Biochemist: The target is human BolA-like protein 2, with this sequence: MELSAEYLREKLQRDLEAEHVEVEDTTLNRCSCSFRVLVVSAKFEGKPLLQRHRLVNACLAEELPHIHAFEQKTLTPDQWARERQK

The starting design is an antibody Fv: VH: EVQLVQSGAEVKKPGESLKISCKGSGYSFTDSVMGWVRQMPGKGLEWMGDILVKELSAYYSEKFKVQVTISADKSISTAYLQWSSLKASDTAMYYCARDPGSYLFYYDYWGQGTLVTVSS VL: DIVMTQTPLSLSVTPGQPASISCRSSQSLQLSKTISLLHWYLQKPGQSPQLLIYEASKRFEGVPDRFSGSGSGTDFTLKISRVEAEDVGVYYCMQMNVDSSTFGQGTKVEIK

In silico complex, binder last:
Amino acid sequence: MELSAEYLREKLQRDLEAEHVEVEDTTLNRCSCSFRVLVVSAKFEGKPLLQRHRLVNACLAEELPHIHAFEQKTLTPDQWARERQK
Amino acid sequence: EVQLVQSGAEVKKPGESLKISCKGSGYSFTDSVMGWVRQMPGKGLEWMGDILVKELSAYYSEKFKVQVTISADKSISTAYLQWSSLKASDTAMYYCARDPGSYLFYYDYWGQGTLVTVSS
Amino acid sequence: DIVMTQTPLSLSVTPGQPASISCRSSQSLQLSKTISLLHWYLQKPGQSPQLLIYEASKRFEGVPDRFSGSGSGTDFTLKISRVEAEDVGVYYCMQMNVDSSTFGQGTKVEIK
Repeated sequence: MELSAEYLREKLQRDLEAEHVEVEDTTLNRCSCSFRVLVVSAKFEGKPLLQRHRLVNACLAEELPHIHAFEQKTLTPDQWARERQK
Repeated sequence: EVQLVQSGAEVKKPGESLKISCKGSGYSFTDSVMGWVRQMPGKGLEWMGDILVKELSAYYSEKFKVQVTISADKSISTAYLQWSSLKASDTAMYYCARDPGSYLFYYDYWGQGTLVTVSS
Repeated sequence: DIVMTQTPLSLSVTPGQPASISCRSSQSLQLSKTISLLHWYLQKPGQSPQLLIYEASKRFEGVPDRFSGSGSGTDFTLKISRVEAEDVGVYYCMQMNVDSSTFGQGTKVEIK
């Protein structure tokens, strides 16, 4: 199993045409792997949060069954630009 | 184990408001999605919408988008389906159903149903 | 808007005989090469729906192995190898994607 932060980042960036992706490995024990991701994509524009999360989940459908805990934050490019200007 | 317990049957008149509930237990309510499904008498199942509980973010079927409100109260692990003004055509059985969250695209457990009867 | 079409709409089966239900979608339900977002539910008389098969072919916990699912793309099948009295009810196929969820019309299964 090659589930790594870099693998997930590359896949999310490619498949969601993301402007920015951050992946944090949050694994707390050796028996499971866990991740927190931030995904910035124009594909999220006009979509409620649940729908955005489902887009990420659809992208990672093959990987998610092997991930113990998965947290995500999904931003539009405009939302990301505003967060960086704080 | 996982249980979804819905509020009891309702008999209402057209124009009245109504809020029915679905209490989840035996799992992390906050980390899941709750859906609502309508079944009119003698008919099949119709998806109404879902709520992402952690963020209290609802997403609706276009058919039901302006007809109902979906909400939740994390502190008591309860989801709600709500009408501001009932119509006779709202007479149906209403089910809540759990999508266990982050990577699933299906409902695994269902509530027992709440029968709503709207008649003059 | 995805249309889900089940055939037959009604089925009478002699106990112990096999049953087969078809579900066809207006669009491909493939999420990936190995994952189809097509699920099967049984609603027994007077009860709420219960999950039988998820992702086209995976049996949900506690579901007897006489139930099996197959198919991909737009054509899916639920099979019951030997129908028992407790299998009576209405069977629904269902899709859930990013945009919406849609149920088939249902197939009523009765014992003859």

How does it sit on the target?

Structural biologist: All the structures and binding effects here are computed, not measured. H: and L: mark the antibody's heavy and light chains, each numbered sequentially; unprefixed residues are the target's.

The Fv covers a mostly helical surface. H:Val33, H:Leu52, H:Glu55 and H:Tyr59 surround the patch formed by Leu49 and Leu50. Arg54 makes salt bridges with H:Asp50 and H:Asp99, while H:Phe105 lies against Arg54, Asn57 and Ala58. CDR-L1 meets Ala58, Ala61 and Glu62, and CDR-L3 reaches Gln51, Arg54 and Leu55.

Biochemist: Call the best design so far the baseline. What do H:p.Ser57Asp and H:p.Ser102Ile do in the first trial?

Structural biologist: They are predicted to be neutral. In CDR-H2, H:Asp57 hydrogen-bonds to the backbone of Leu49 and Leu50, which the serine only grazes. In CDR-H3, H:Ile102 loses a backbone hydrogen bond to Asn57. Gain and loss may cancel, and neither substitution is kept.

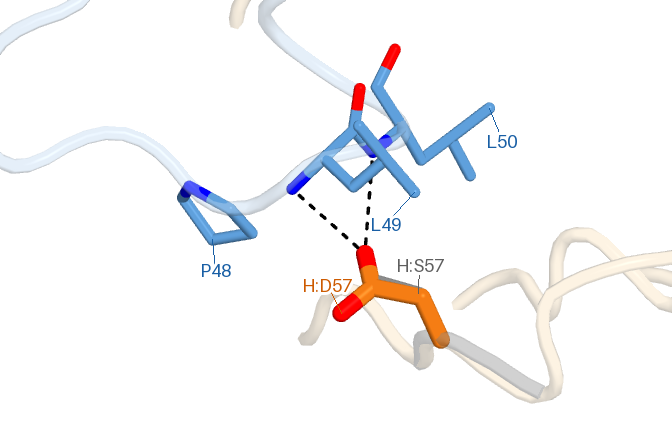
H:p.Ser57Asp beside Pro48, Leu49 and Leu50, with the old side chain gray, the new one orange and target residues blue. The close-ups each come from a single predicted structure, whose polar contacts are dashed; some don't hold up in repeat predictions, and the text doesn't count them.

Biochemist: And H:p.Ser102Pro with L:p.Thr34Ser?

Structural biologist: That is expected to reduce affinity slightly. H:Pro102 preserves the backbone bond to Asn57, and L:Ser34 still bonds to Glu62. Small packing losses at Pro65, Glu62 and Gln51 may account for the dip.

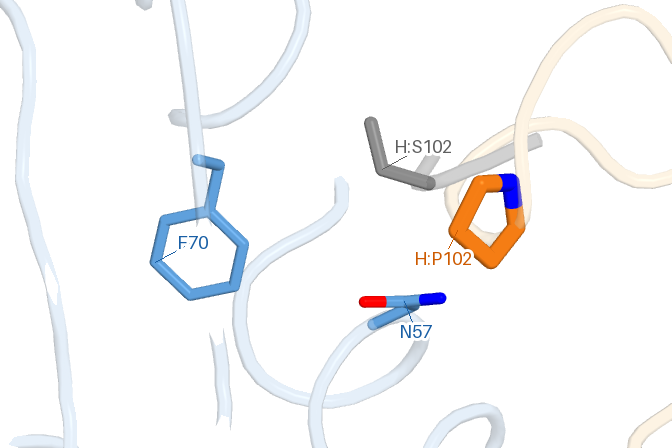
H:p.Ser102Pro with Asn57 and Phe70.

Biochemist: Trial 3 combines H:p.Leu56Ser, H:p.Ser102Pro and H:p.Leu104Gly.

Structural biologist: The set is predicted to be harmless, but the baseline stays. Neither leucine has a steady target contact, nor do their replacements, and proline again keeps the Asn57 bond. That plausibly explains why so little changes.

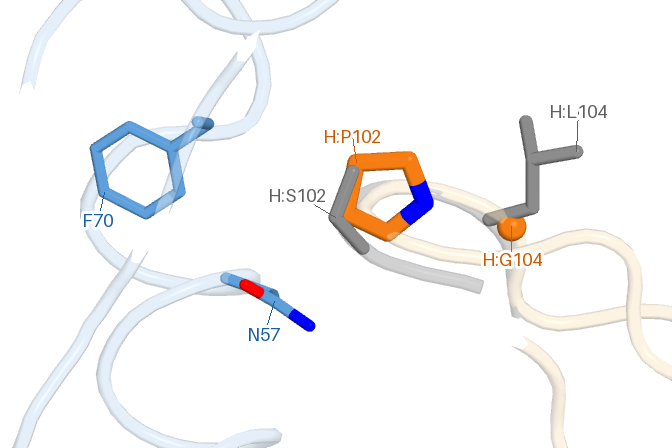
H:p.Ser102Pro and H:p.Leu104Gly with Asn57 and Phe70.

Biochemist: What about H:p.Ser57Asp, H:p.Gly101Arg and H:p.Phe105Leu?

Structural biologist: Together they are predicted to be deleterious. No reliable binding arrangement emerges, so the new contacts are unknown. Leucine removes the aromatic ring lying on the target helix, and arginine adds bulk and charge where glycine skims Asn57. Either could be responsible.

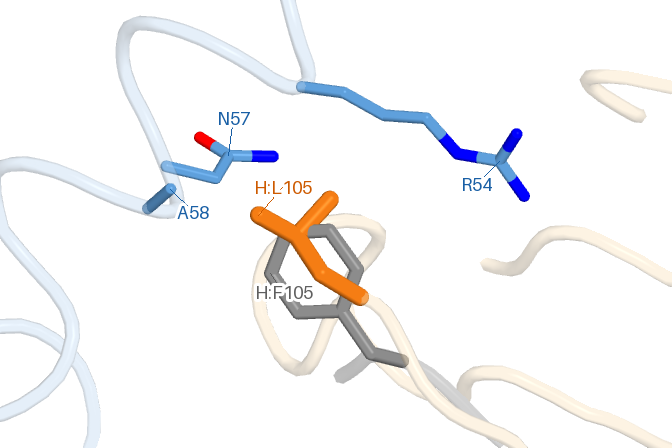
H:p.Phe105Leu with Arg54, Asn57 and Ala58.

Biochemist: Trial 5 makes two CDR-H2 substitutions, H:p.Asp50Gln and H:p.Leu52Trp.

Structural biologist: They are predicted to destabilize the complex greatly, and the Fv's placement becomes uncertain. Neutral glutamine cannot reproduce the salt bridge to Arg54, and tryptophan may be too large for the leucine's place among Leu49, Leu50 and His53.

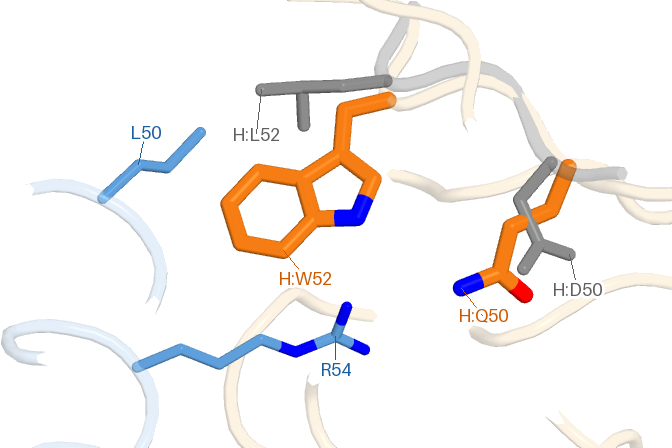
H:p.Leu52Trp and H:p.Asp50Gln with Leu50 and Arg54, the old binder overlaid on the new pose.

Biochemist: How do H:p.Ser102Pro, H:p.Leu104Ser, L:p.Thr34Ser and L:p.Asp99Asn fare?

Structural biologist: This combination is predicted to be harmful. In the baseline, three of these positions hydrogen-bond to the target, at Asn57, Glu62 and Gln51. Small disturbances across three loops might add up, but the model is too uncertain to show which bonds survive.

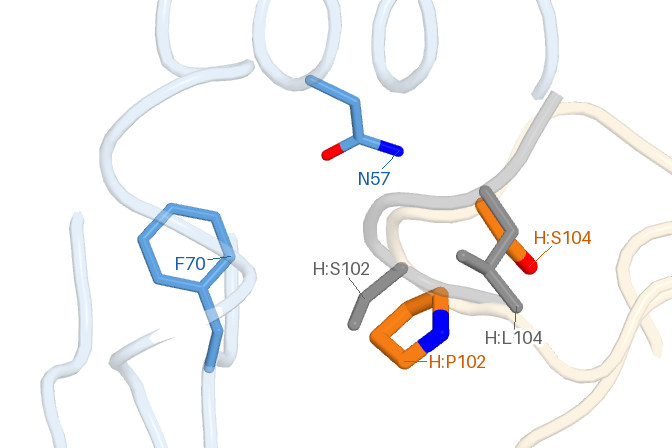
H:p.Ser102Pro and H:p.Leu104Ser with Asn57 and Phe70.

Biochemist: Trial 7 pairs H:p.Ser102Leu with H:p.Phe105Tyr.

Structural biologist: The pair is expected to reduce affinity. H:Leu102 retains the backbone bond to Asn57. H:Tyr105 gains hydrogen bonds to the backbone of Arg54 and Ala58 but stops packing against Ala58, while L:Thr34 and L:Ile35 lose contacts with Glu62. Perhaps accommodating the hydroxyl costs more than its bonds return.

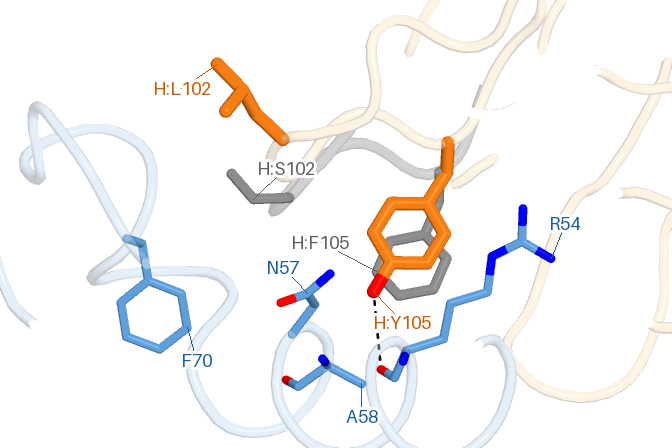
H:p.Phe105Tyr and H:p.Ser102Leu with Arg54, Asn57, Ala58 and Phe70.

Biochemist: And H:p.Leu56Ser with L:p.Asp99Asn?

Structural biologist: They are predicted to be neutral, so the starting design remains the baseline. H:Ser56, like the leucine, makes no steady contact. In CDR-L3, asparagine bonds to Gln51 as aspartate does, suggesting that this contact needs a polar group but no charge.

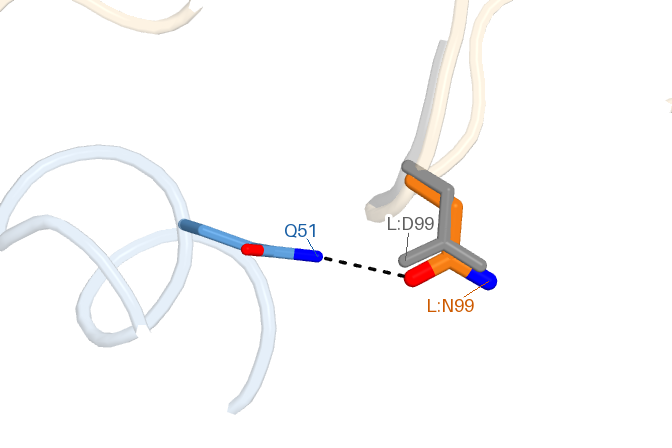
L:p.Asp99Asn with Gln51.

Biochemist: Trial 9 brings H:p.Leu52Gln, H:p.Glu55Val and H:p.Ser102Leu.

Structural biologist: These are expected to enhance affinity, and all three enter the baseline. H:Gln52 gives up Leu49 but stays against Leu50 and His53, adding a hydrogen bond to the histidine. H:Val55 covers both Leu49 and His53, whereas glutamate reaches only Leu49. Nearby, H:Ser57 gains bonds to the backbone of Leu49 and Leu50, although H:Val33 loses Leu50. H:Leu102 keeps the Asn57 bond.

A nonpolar neighbor for Leu49 and a polar partner for His53 seem a better chemical match, though no single substitution can take the credit.

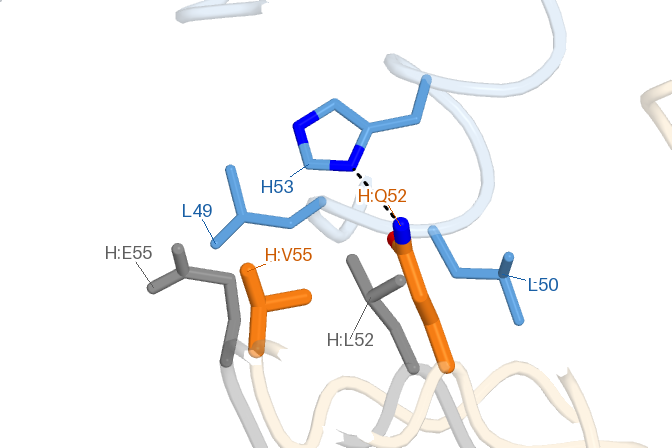
H:p.Leu52Gln and H:p.Glu55Val with Leu49, Leu50 and His53.

Biochemist: What follows from H:p.Leu104Ser and H:p.Phe105Trp?

Structural biologist: They are predicted to be strongly deleterious, leaving no trustworthy pose. H:Leu104 has no steady target contact, while tryptophan enlarges a ring lying directly on the helix. Changing both neighbors might disturb CDR-H3, but the contacts do not establish a cause.

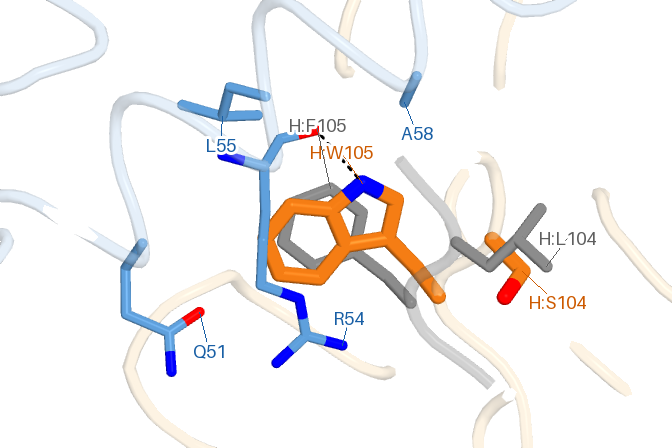
H:p.Phe105Trp and H:p.Leu104Ser with Gln51, Arg54, Leu55 and Ala58, the old binder overlaid on the new pose.

Biochemist: Trial 11 pairs H:p.Phe105Trp with L:p.Thr34Asn.

Structural biologist: This pair is predicted to stabilize the complex, and both are carried forward. Tryptophan rests on Arg54, Asn57 and Ala58, as phenylalanine does, and its broader ring may cover them more fully. L:Asn34 only brushes Glu62, losing the threonine's hydrogen bond, and H:Asp99 loses its salt bridge to Arg54. The contacts alone thus leave the gain unexplained, but tryptophan evidently can fit.

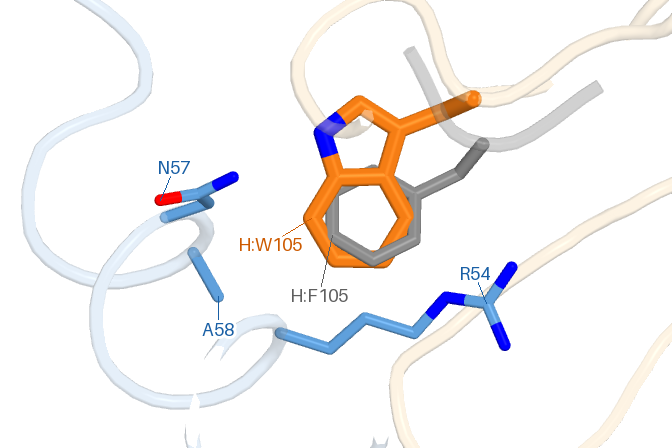
H:p.Phe105Trp with Arg54, Asn57 and Ala58.

Biochemist: What about H:p.Val55Gln, H:p.Ala58Leu, H:p.Tyr59Arg and H:p.Trp105Tyr?

Structural biologist: They are expected to reduce affinity sharply, and the resulting pose is doubtful. The set removes the valine on Leu49 and His53, the tyrosine spanning Pro48, Leu50 and Gln51, and the tryptophan, while enlarging an alanine that skims Pro48. Polar and charged replacements probably suit the leucine patch poorly.

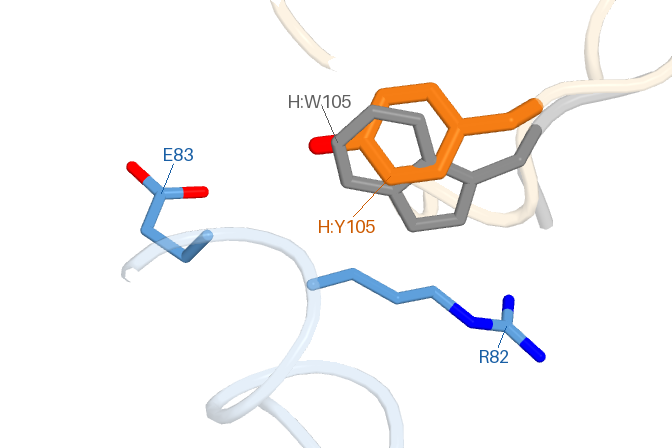
H:p.Trp105Tyr with Arg82 and Glu83, the old binder overlaid on the new pose.

Biochemist: Trial 13 has H:p.Ile51Arg, H:p.Trp105Lys and L:p.Leu31Met.

Structural biologist: It is predicted to be very harmful, with no dependable new contacts to read. Lysine replaces a broad ring with a positive charge beside Arg54, which may repel it. Arginine adds another charge where isoleucine grazes Leu50, and methionine could alter the light chain's fit against Ala58 and Ala61.

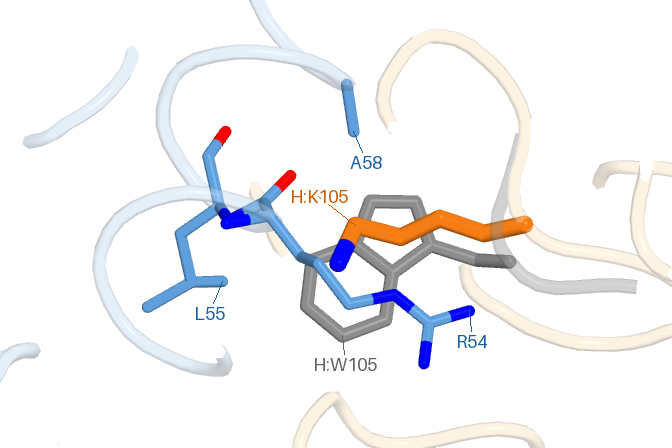
H:p.Trp105Lys with Arg54, Leu55 and Ala58, the old binder overlaid on the new pose.

Biochemist: And H:p.Asp50Gln, H:p.Ala58Gln, L:p.Leu31Tyr and L:p.Val98Gln?

Structural biologist: These are predicted to destabilize the complex severely, and the Fv cannot be placed with confidence. Arg54 loses its remaining salt-bridge partner, the valine against Arg54 and Leu55 turns polar, and larger residues arrive near Pro48 and Ala61. Both trials that remove H:Asp50 fare very poorly, which suggests it matters, though neither isolates it.

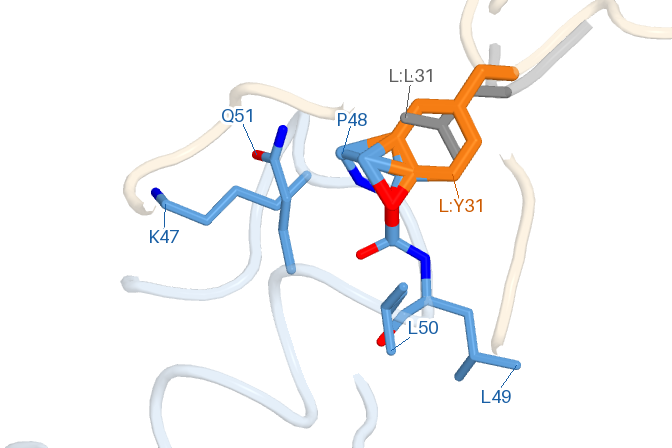
L:p.Leu31Tyr with Lys47, Pro48, Leu49, Leu50 and Gln51, the old binder overlaid on the new pose.

Biochemist: Trial 15 makes H:p.Gln52Leu, H:p.Val55Glu, H:p.Trp105Phe and L:p.Asn34Ser.

Structural biologist: That is predicted to be deleterious. The three heavy-chain positions return to their starting residues and contacts, so the hydrogen bond and valine packing at His53 disappear, as do the bonds from H:Ser57 to the target backbone. L:Ser34 bonds to Glu62, apparently without compensating. This supports the earlier substitutions as a group.

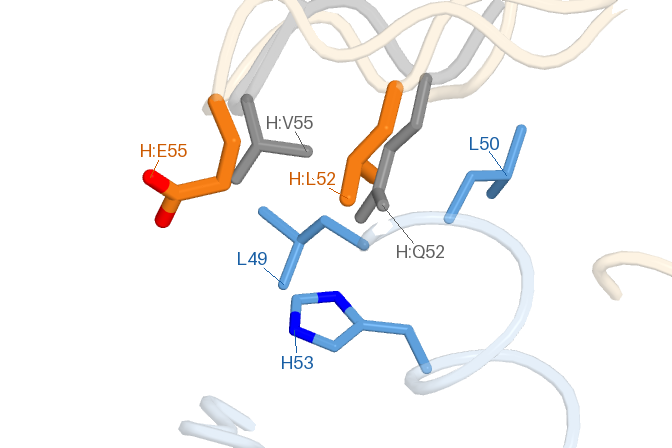
H:p.Gln52Leu and H:p.Val55Glu with Leu49, Leu50 and His53.

Biochemist: What do H:p.Asp99Leu, H:p.Leu102Pro, H:p.Leu104Ser and L:p.Leu37Ile do?

Structural biologist: They are predicted to be beneficial, and all four are kept. The contacts hardly explain it. H:Asp99 has already lost its salt bridge, and its replacement only grazes Arg54. H:Pro102 skims Asn57 as the leucine does, and the other two positions make no steady contact before or after. Removing an unpaired charge or stiffening CDR-H3 might help. H:Ser104 and H:Trp105 coexist here despite their poor showing in trial 10, so their effect seems to depend on context.

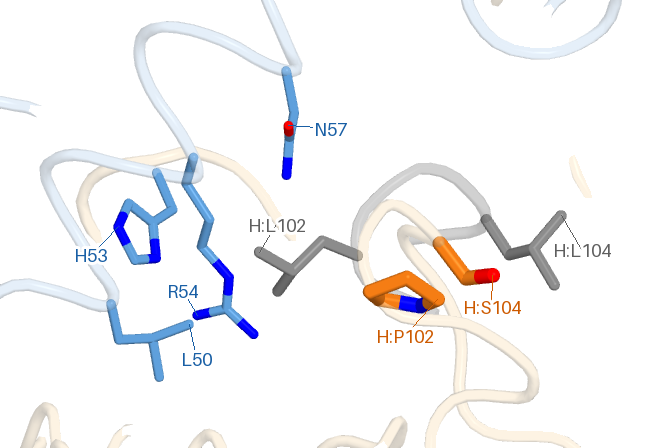
H:p.Leu102Pro and H:p.Leu104Ser with Leu50, His53, Arg54 and Asn57.

Biochemist: Which design is best overall?

Structural biologist: The one from trial 16, which is predicted to bind far better than the start. It carries H:p.Leu52Gln, H:p.Glu55Val, H:p.Asp99Leu, H:p.Ser102Pro, H:p.Leu104Ser, H:p.Phe105Trp, L:p.Thr34Asn and L:p.Leu37Ile. Its interface is modelled with confidence, and here L:Asn34 does hydrogen-bond to Glu62.

Its sequence is: VH: EVQLVQSGAEVKKPGESLKISCKGSGYSFTDSVMGWVRQMPGKGLEWMGDIQVKVLSAYYSEKFKVQVTISADKSISTAYLQWSSLKASDTAMYYCARLPGPYSWYYDYWGQGTLVTVSS VL: DIVMTQTPLSLSVTPGQPASISCRSSQSLQLSKNISILHWYLQKPGQSPQLLIYEASKRFEGVPDRFSGSGSGTDFTLKISRVEAEDVGVYYCMQMNVDSSTFGQGTKVEIK

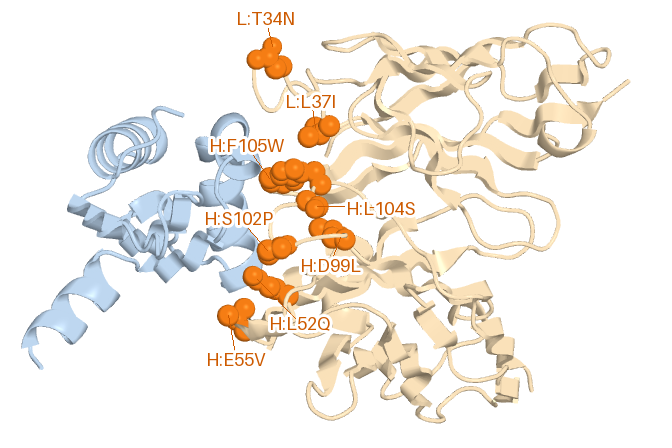
The whole final complex, with the target pale blue, the binder pale orange and side chains that differ from the start as orange spheres.

Biochemist: So what does this target want from a binder?

Structural biologist: At the center, the predictions favor one acidic partner for Arg54, H:Asp50, and a broad aromatic ring, H:Trp105, across Arg54, Asn57 and Ala58. From Pro48 to His53, they favor packing by H:Val55 and H:Tyr59, with hydrogen bonds from H:Gln52 to His53 and from H:Ser57 to the backbone. Aromatic H:Tyr103 covers Asn57, Leu64 and Phe70.

On the light chain, nonpolar L:Leu31, L:Ile35 and L:Val98 cover Ala58, Ala61 and Leu55. Polar L:Ser32 and L:Asn34 engage Glu62, and L:Asp99 bonds to Gln51.

The predictions disfavor combinations that neutralize H:Asp50, crowd the Leu49 and Leu50 patch or bring positive charge to it, or put leucine, lysine or tyrosine at the H:Trp105 position. Every trial changes several residues, so each of these preferences remains an inference.